The target is the global transcriptional regulator CodY from Alicyclobacillaceae.

Target sequence: MDLLNKVRELGQLLHSSNDQVEFDDVAEFLSKVLSSNVYIVGRKGKILGYGVAEHALTEEWLDIMTKDQRFPGDFNKHLLRIEQTVVNLDETQKQPFYVFSPEENESFRSKYVSVAPVIGARERQGTLLFARSERPFEEDDLILAEYSATIVALEIVHARQQQKEEESRQRALAHLAVESLSFSELQAAKYLLDAVRESSDGIVVSSQIADEHGVTRSVIVNSIRKLESAGTIESRSLGMKGTHLRVLNAFVEDEIARQFER

Starting nanobody, numbered sequentially along the chain: QVQLVESGGGLVRPGGSLRLSCAASGSLSDTLRMGWYRQAPGKQRELVARIYVGGKIRYADSVKGRFTISRDNAKNAVYLQMNSLKPEDTAVYYCNALFRRSPFRTYWGQGTQVTVSS

Co-folded model of the target and the binder:
């Protein structure tokens, strides 16, 4: 099929109205279009998505893709040294592909392997790998690979920015929630969350914490109410058995510790 | 237009089994992937299982070992076999398809209710 249609189809896949397109979807689409195994790998070797066109993967490689979802550190380290798209890697010149290469480990048994650096926001975001055996990669495949690497880079940068925005929101929420606590409520919150962390089931008994640490039960209840109203924890009364607490905000414990030390 | 119609939901006791079916008006060979999602009241819709045209399957961690997704191209259907059901599996289950024809839209069924209750 012609290159223009392949480029348009990839663009349409990524701009679908449902926002449900994932890296696996991109990798599976590329795998079909290029008749290749395709791997989208993050900077640290995490397999963000993969697509398989060749049926015979080694059991070790299948475990990496399905269970570990992460390239071995030495392999990924060598991939990161490839700073420009390389088409039809010569196996005699590229030692990273031998990390699995006793004859018995044939995960990249594809005759032709191409690597496209994934660069976005002026940084290496990852690596795009293509592997097939039936024919060498040609100029049109290179163009699609580089176009795909650019789009994948934008998606990685976007996903990281969304994560940073969410983390910033969560940190701000934790700060506001903890700042609303009186000193005694801050102490109670520390004891509560320490107790939750040490428990196997997230159940705490307010009267036991009050007795152990010399705080009032009303201060403990107020701490729970304030943290819950801010959305940093979730609580459920179990009556005489105590209270089930679940920490919803990953930063609230650190914020309590930081303010408690002042 | 592509239509997806789920069936097989219902009420079942904990530990029981159900088999969901999804019938498609278009050929399943034209899909990039098919899948099942679920949404419990007050919660976000979450992936349950997904099968790609090449055979790759993904499961949510919460259902691994209990649920099995399969497809039958001759019957133009995708199935979700649900075993060892728990009350936490109670949700509306949606069939989903991503077709490899332009405009590459995802399509959703209307959903089928699964209730796991003593």
């Amino acid at each position: 099929m012609d290159l223009l249609n392949k480029v348009r189809e990839l663009g349409q896949l990524l701009h679908s109205s449902n926002d449900q397109v994932e890296f696996d979807d991109v990798a599976e689409f590329l795998s079909k279009v290029l008749s290749s195994n395709v791997y989208i790998v993050g900077r640290k070797g995490k397999i963000l998505g993969y697509g398989v066109a060749e049926h015979a993967l080694t059991e070790e490689w299948l475990d990496i893709m399905t269970k570990d979802q992460r390239f071995p550190g030495d392999f990924n380290k060598h991939l990161l040294r490839i700073e420009q798209t390389v088409v039809n890697l010569d196996e005699t010149q590229k030692q990273p592909f031998y990390v699995f290469s006793p004859e018995e480990n044939e995960s990249f048994r594809s005759k032709y392997v191409s690597v496209a650096p994934v660069i976005g926001a002026r940084e290496r975001q990852g690596t795009l790998l293509f592997a097939r055996s039936e024919r060498p990669f040609e100029e049109d495949d290179l163009i699609l690979a580089e176009y795909s690497a650019t789009i994948v880079a934008l998606e990685i940068v976007h996903a990281r920015q969304q994560q940073k925005e969410e983390e910033s929101r969560q940190r701000a929420l934790a700060h506001l929630a903890v700042e609303s606590l009186s000193f005694s409520e801050l102490q109670a919150a520390k004891y509560l969350l320490d107790a939750v962390r040490e428990s196997s089931d997230g159940i705490v008994v307010s009267s036991q914490i009050a007795d152990e640490h010399g705080v009032t039960r009303s201060v403990i209840v107020n701490s729970i109410r304030k943290l819950e109203s801010a959305g940093t924890i979730e609580s459920r009364s179990l009556g005489m058995k105590g209270t089930h607490l679940r920490v919803l905000n990953a930063f609230v414990e650190d914020e309590i510790a930081r303010q408690f030390e002042r | 237009q592509v239509q997806l119609v789920e069936s097989g939901g219902g009420l079942v006791r904990p530990g029981g089994s159900l088999r969901l079916s999804c019938a498609a008006s278009g050929s399943l060979s034209d899909t990039l992937r098919m899948g099942w999602y679920r949404q419990a009241p007050g919660k976000q819709r979450e992936l349950v299982a997904r099968i790609y045209v090449g055979g790759k399957i993904r499961y949510a961690d919460s259902v691994k070992g209990r649920f099995t997704i399969s497809r039958d191209n001759a019957k133009n259907a995708v199935y979700l076999q649900m075993n060892s059901l728990k009350p936490e599996d109670t949700a509306v289950y949606y069939c989903n398809a991503l077709f490899r024809r332009s405009p590459f839209r995802t399509y959703w069924g209307q959903g089928t209710q699964v209730t796991v209750s003593s």

All structures and effects on binding described here are computational predictions, not measurements.

## Variant 1: Y52->F/L98->Y/F104->W

In the starting nanobody, the first parent, Y52 of CDR2 rests against the target's D24, D25 and E28 and hydrogen-bonds to D25. In CDR3, L98 grazes target L13 and D25, while F104 lies against E9, Q12, L13 and F29.

The variant comes out far behind in the prediction, with no reliable pose. Losing the Y52 hydroxyl or crowding position 98 could be responsible, but the three mutations cannot be separated.

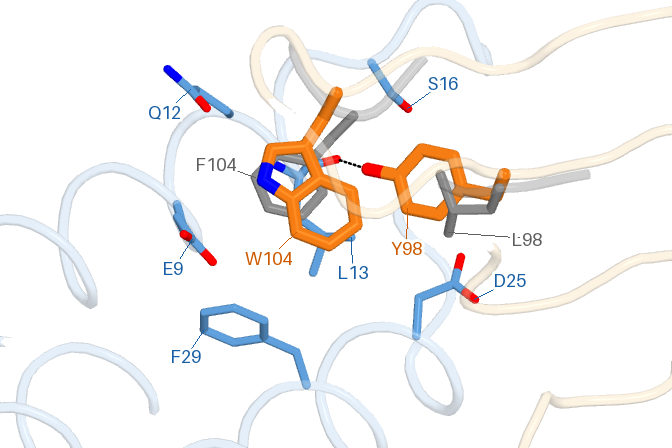
F104->W and L98->Y near target E9, Q12, L13, D25 and F29, with old side chains gray, new ones orange and target residues blue. Only one of the repeated predictions is pictured each time, with dashes for its possible hydrogen bonds; the discussion ignores those that don't recur across predictions.

## Variant 2: R58->Y/T106->N

The binder's R58 forms a salt bridge with target D24, and T106 hydrogen-bonds to target N18, partly through the backbone.

Predicted affinity increases, and this variant becomes the parent. Y58 has no lasting contact and N106 only brushes target S16, but the binder's R100 gains a salt bridge with target E9. That pairing may offset the lost bonds, though the contacts do not show which mutation brings it about.

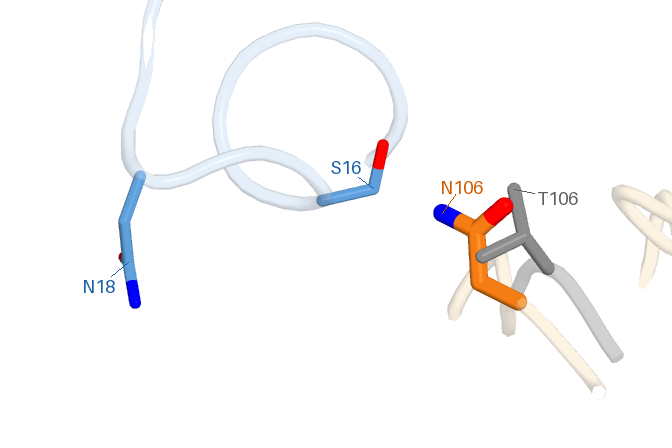
T106->N beside target S16 and N18.

## Variant 3: Y52->F/S102->G

Both mutations remove a hydroxyl from a hydrogen-bonding binder residue: Y52 bonds to target D25, and S102 in CDR3 to target Q12.

The predicted effect is strongly negative, and no dependable complex emerges. Both variants with F52 have lost their pose, which suggests that a ring set among three carboxylates needs its hydrogen-bond donor. The added flexibility of G102 may also contribute.

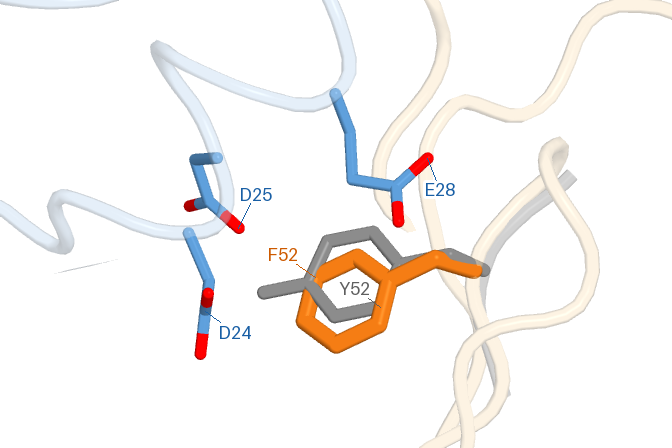
Y52->F, overlaid on the parent's pose, with target D24, D25 and E28.

## Variant 4: R33->A/G54->A/R100->Y

R33 in CDR1 lies against target D25 and pairs with its charge. The binder's G54 lightly touches target E28 and V52. R100 bridges to target E9 while also pressing against the like-charged K32.

Predicted affinity drops sharply, and the nanobody can no longer be placed with confidence. Removing two salt bridges to an acidic surface is the likely cause, outweighing any relief from repulsion by target K32.

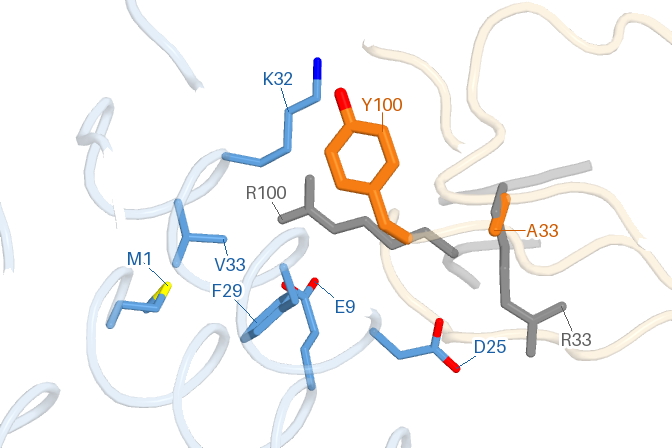
R100->Y and R33->A with target E9, D25, F29 and K32.

## Variant 5: R33->L/N106->R

The binder's R33 holds the salt bridge to target D25, whereas N106 merely skims target S16.

This pair falls far behind the parent in the prediction and yields no trustworthy pose. Leucine, like alanine, cannot pair with a carboxylate, so the loss of R33 is a plausible shared cause, and a positive charge at 106 does not rescue it. A penalty from R106 itself remains possible.

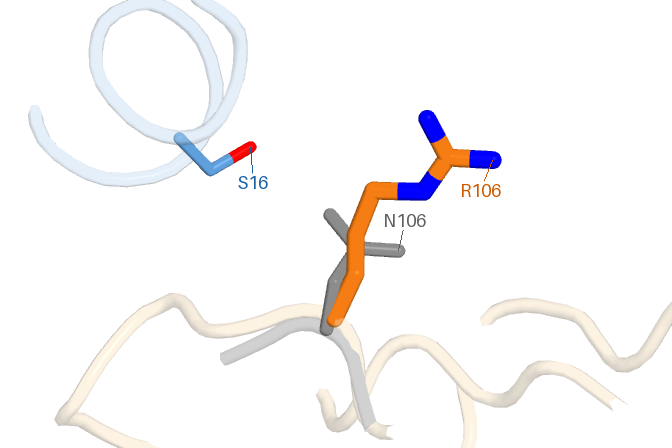
N106->R, superimposed on the parent's pose, near target S16.

## Variant 6: L32->S/P103->I

L32 in CDR1 nestles against the target's L13, D25, E28 and F29. The binder's P103 makes only glancing contact with target Q12.

The predicted effect is large and negative, leaving the binding mode uncertain. Serine probably gives up useful nonpolar contact with the target's helices, and replacing proline may alter the shape of CDR3. Either could account for the result.

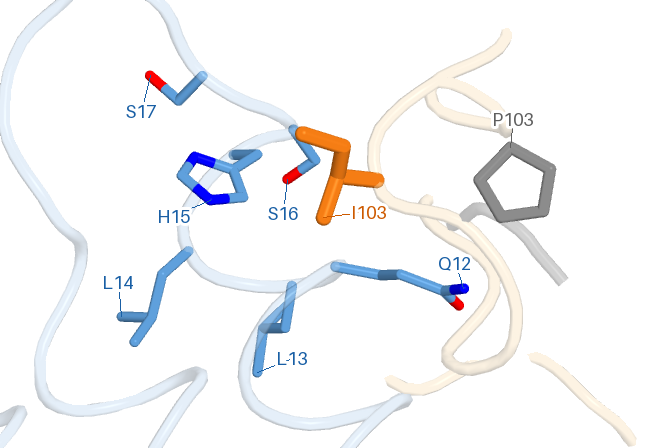
P103->I, placed on the parent's pose, beside target residues Q12 through S17.

## Variant 7: F104->W

The binder's F104 sits against target E9, Q12, L13 and F29, a helical patch with a hydrophobic component.

The variant comes out ahead in the prediction and is carried forward. W104 keeps the packing against Q12, L13 and F29, though not against E9. The broader indole ring probably covers this patch better. Because the mutation stands alone, the gain belongs to it, and the setback in variant 1 more likely arose from F52, Y98 or the combination.

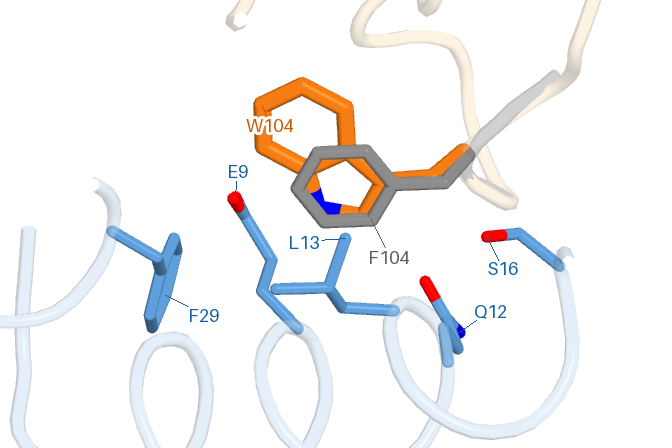
F104->W among target E9, Q12, L13, S16 and F29.

## Variant 8: D30->G/N106->H

D30 in CDR1 has no persistent contact with the target, and the binder's N106 just reaches target S16.

Predicted affinity decreases steeply. G30 remains out of contact, H106 grazes target S16 and S17, and W104 gains a hydrogen bond to the backbone of target E9. However, the binder's K56 loses its packing and salt bridge with target E28, and P103 loses its packing on Q12. The damage appears indirect, perhaps because glycine changes the conformation of CDR1.

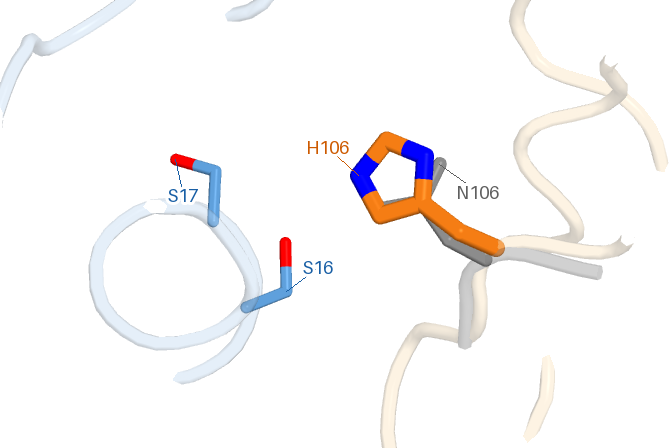
N106->H next to target S16 and S17.

## Variant 9: L32->E/R50->K/S102->G

In the parent, L32 lies against target L13, D25 and E28. R50 in CDR2 forms a salt bridge with target E22, and S102 touches target Q12 only lightly.

The prediction puts this variant far behind, and the pose shifts. E32 pairs with target K32 but also sits near the like-charged E28. K50 bridges to both E22 and D24 of the target, and G102 still skims Q12. The binder's K56 and P103 lose their packing on target E28 and Q12, respectively. Replacing a nonpolar contact with an acid beside another acid probably costs more than the new salt bridges return.

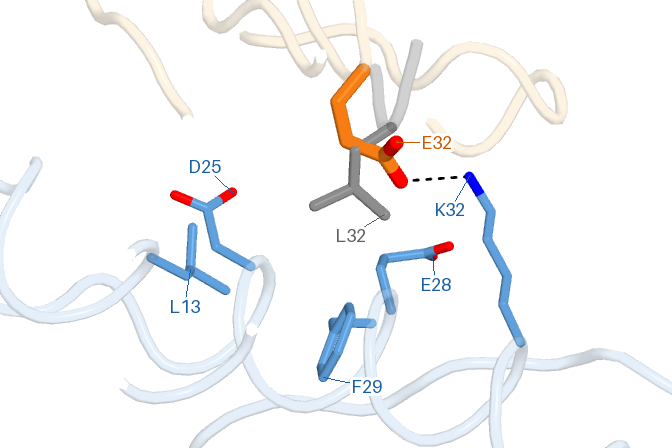
L32->E with target L13, D25, E28, F29 and K32.

## Variant 10: R50->N/K56->N

The binder's R50 pairs with target E22. K56, also in CDR2, bridges to target D24 and E28, lies against both and against Y50, and hydrogen-bonds to the backbone of that tyrosine.

A large fall in predicted affinity follows, with no convincing pose. Asparagine is polar but short and neutral, so the pair probably lacks both the reach and the charge to engage these carboxylates.

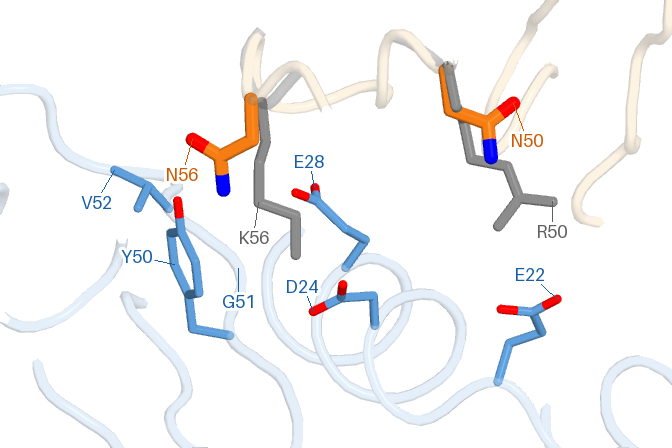
K56->N and R50->N, overlaid on the parent's pose, with target E22, D24, E28 and Y50.

## Variant 11: K56->T/P103->A

The binder's K56 links the target's helical D24 and E28 with Y50 on a strand, while P103 rests on target Q12.

Here the predicted effect is heavily negative, and the complex is not confidently modelled. Keeping R50 does not preserve the pose, consistent with K56 being important in its own right. The loss of proline, also seen in variant 6, is another candidate.

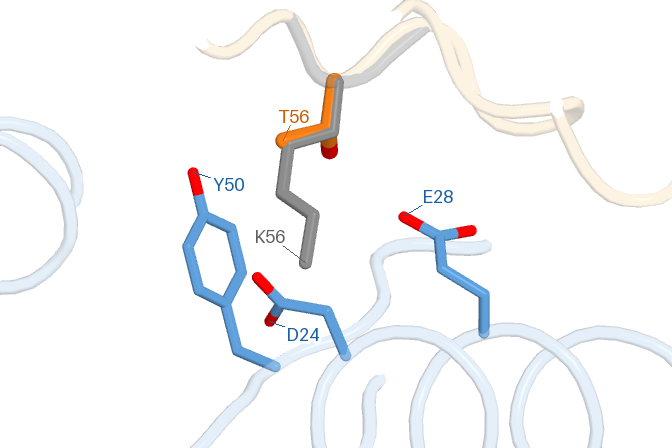
K56->T, superimposed on the parent's pose, with target D24, E28 and Y50.

## Variant 12: L32->V/K56->T/W104->L

All three binder residues are well engaged: L32 with target L13, D25 and E28, K56 with D24, E28 and Y50, and W104 with Q12, L13 and F29.

The variant trails far behind in the prediction and lacks a reliable pose. Valine and leucine are hydrophobic but smaller than what they replace, so they may leave gaps. Since the K56 charge also disappears, their share of the loss is unknown.

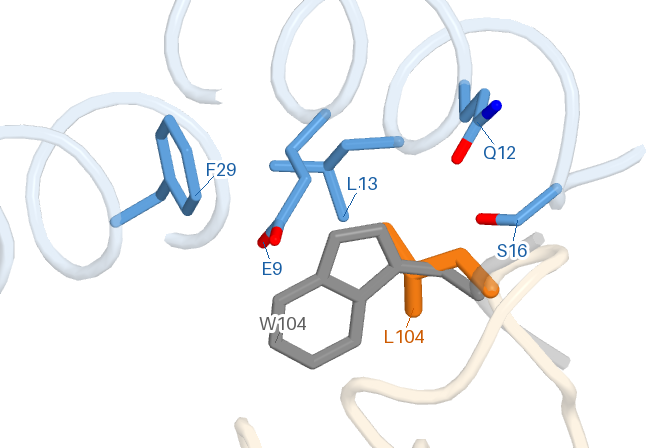
W104->L, placed on the parent's pose, with target E9, Q12, L13, S16 and F29.

## Variant 13: M34->T/G54->S/R101->G

Neither M34 in CDR1 nor R101 in CDR3 keeps a contact with the target. G54 in CDR2 sits at the fringe of target E28 and V52.

The predicted effect is positive, and all three mutations pass to the new parent. S54 hydrogen-bonds to target E28, G101 brushes Q12, and T34 stays out of contact. The binder's R33 adds a salt bridge to target E22, and S102 hydrogen-bonds to Q12 again, although P103 no longer packs there. A small donor beside a carboxylate is a plausible source of the gain, but changes in CDR3 shape could matter too.

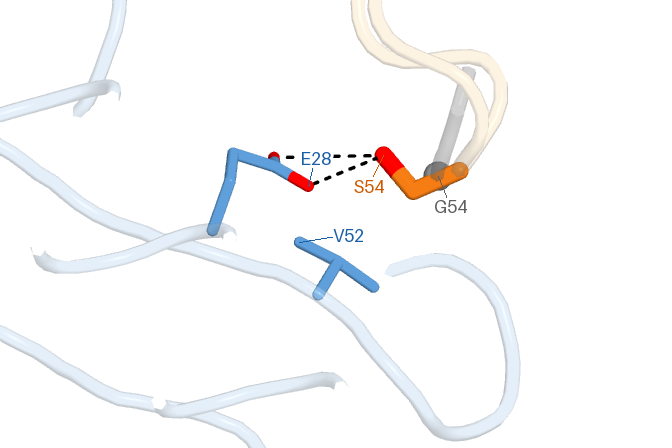
G54->S beside target E28 and V52.

## Variant 14: V53->T/R105->T

The binder's V53, in CDR2, and R105, in CDR3, both lack steady contact with the target.

Predicted affinity is essentially unchanged, so the parent stays. Neither threonine engages the target, which suggests that polarity and charge count for little at these two positions.

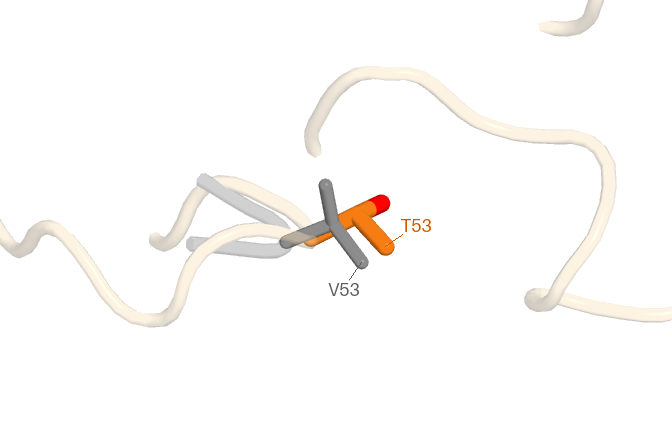
V53->T, with no target residue close enough to be drawn.

## Variant 15: V53->T/Y58->K

Neither V53 nor Y58 of the parent makes a lasting contact with the target.

The variant comes out about level in the prediction and is not kept. T53 remains out of contact, K58 only grazes target D24, and the binder's R33 loses its bridge to target E22. As variant 2 also implies, a positive charge at 58 seems dispensable despite the nearby acid.

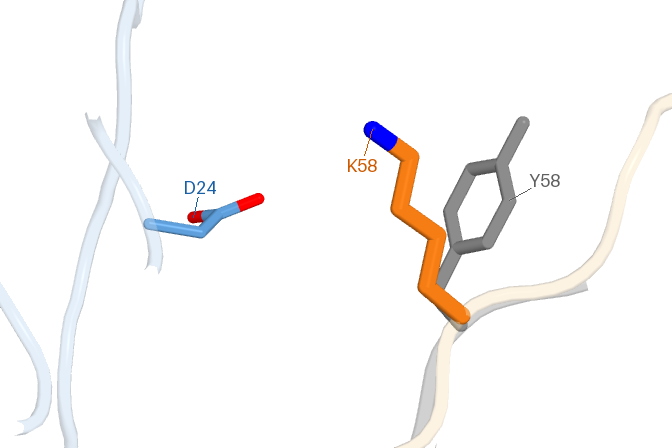
Y58->K near target D24.

## The resulting design

Variant 13 is the best overall. It carries M34->T/G54->S/R58->Y/R101->G/F104->W/T106->N and comes out far ahead of the starting nanobody in the prediction, with a confidently modelled interface.

Final sequence: QVQLVESGGGLVRPGGSLRLSCAASGSLSDTLRTGWYRQAPGKQRELVARIYVSGKIYYADSVKGRFTISRDNAKNAVYLQMNSLKPEDTAVYYCNALFRGSPWRNYWGQGTQVTVSS

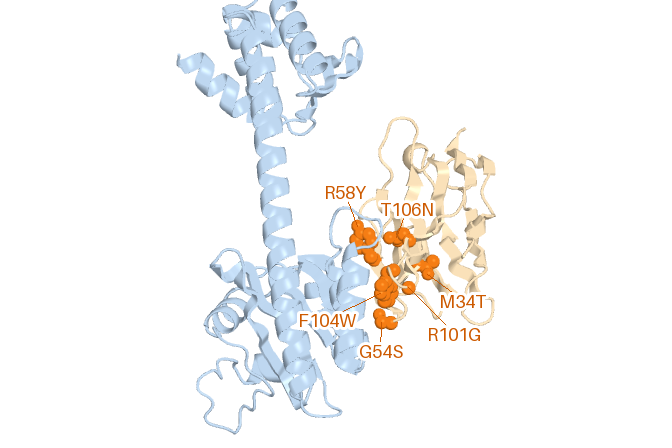
The whole final complex, with the target pale blue, the binder pale orange and side chains that differ from the start as orange spheres.

The predictions favor positive charges and hydrogen-bond donors facing the target's acidic cluster. The binder's R33 pairs with target E22 and D25, R50 with E22, and K56 with D24 and E28, while also bonding to the backbone of target Y50. The hydroxyls of Y52 and S54 serve target D25 and E28, and the nonpolar L32 packs against the same two residues.

In CDR3, they favor a large aromatic at 104, where tryptophan covers target Q12, L13 and F29 and bonds to the backbone of E9. It is supported by R100 pairing with target E9 and S102 bonding to Q12. Binder positions 53, 58 and 105 appear tolerant.

The changes to avoid, all tested only in combination, are removing the charges at binder positions 33, 50, 56 or 100, stripping the hydroxyl from 52 or 102, shrinking 32 or 104, placing an acid at 32, and replacing P103.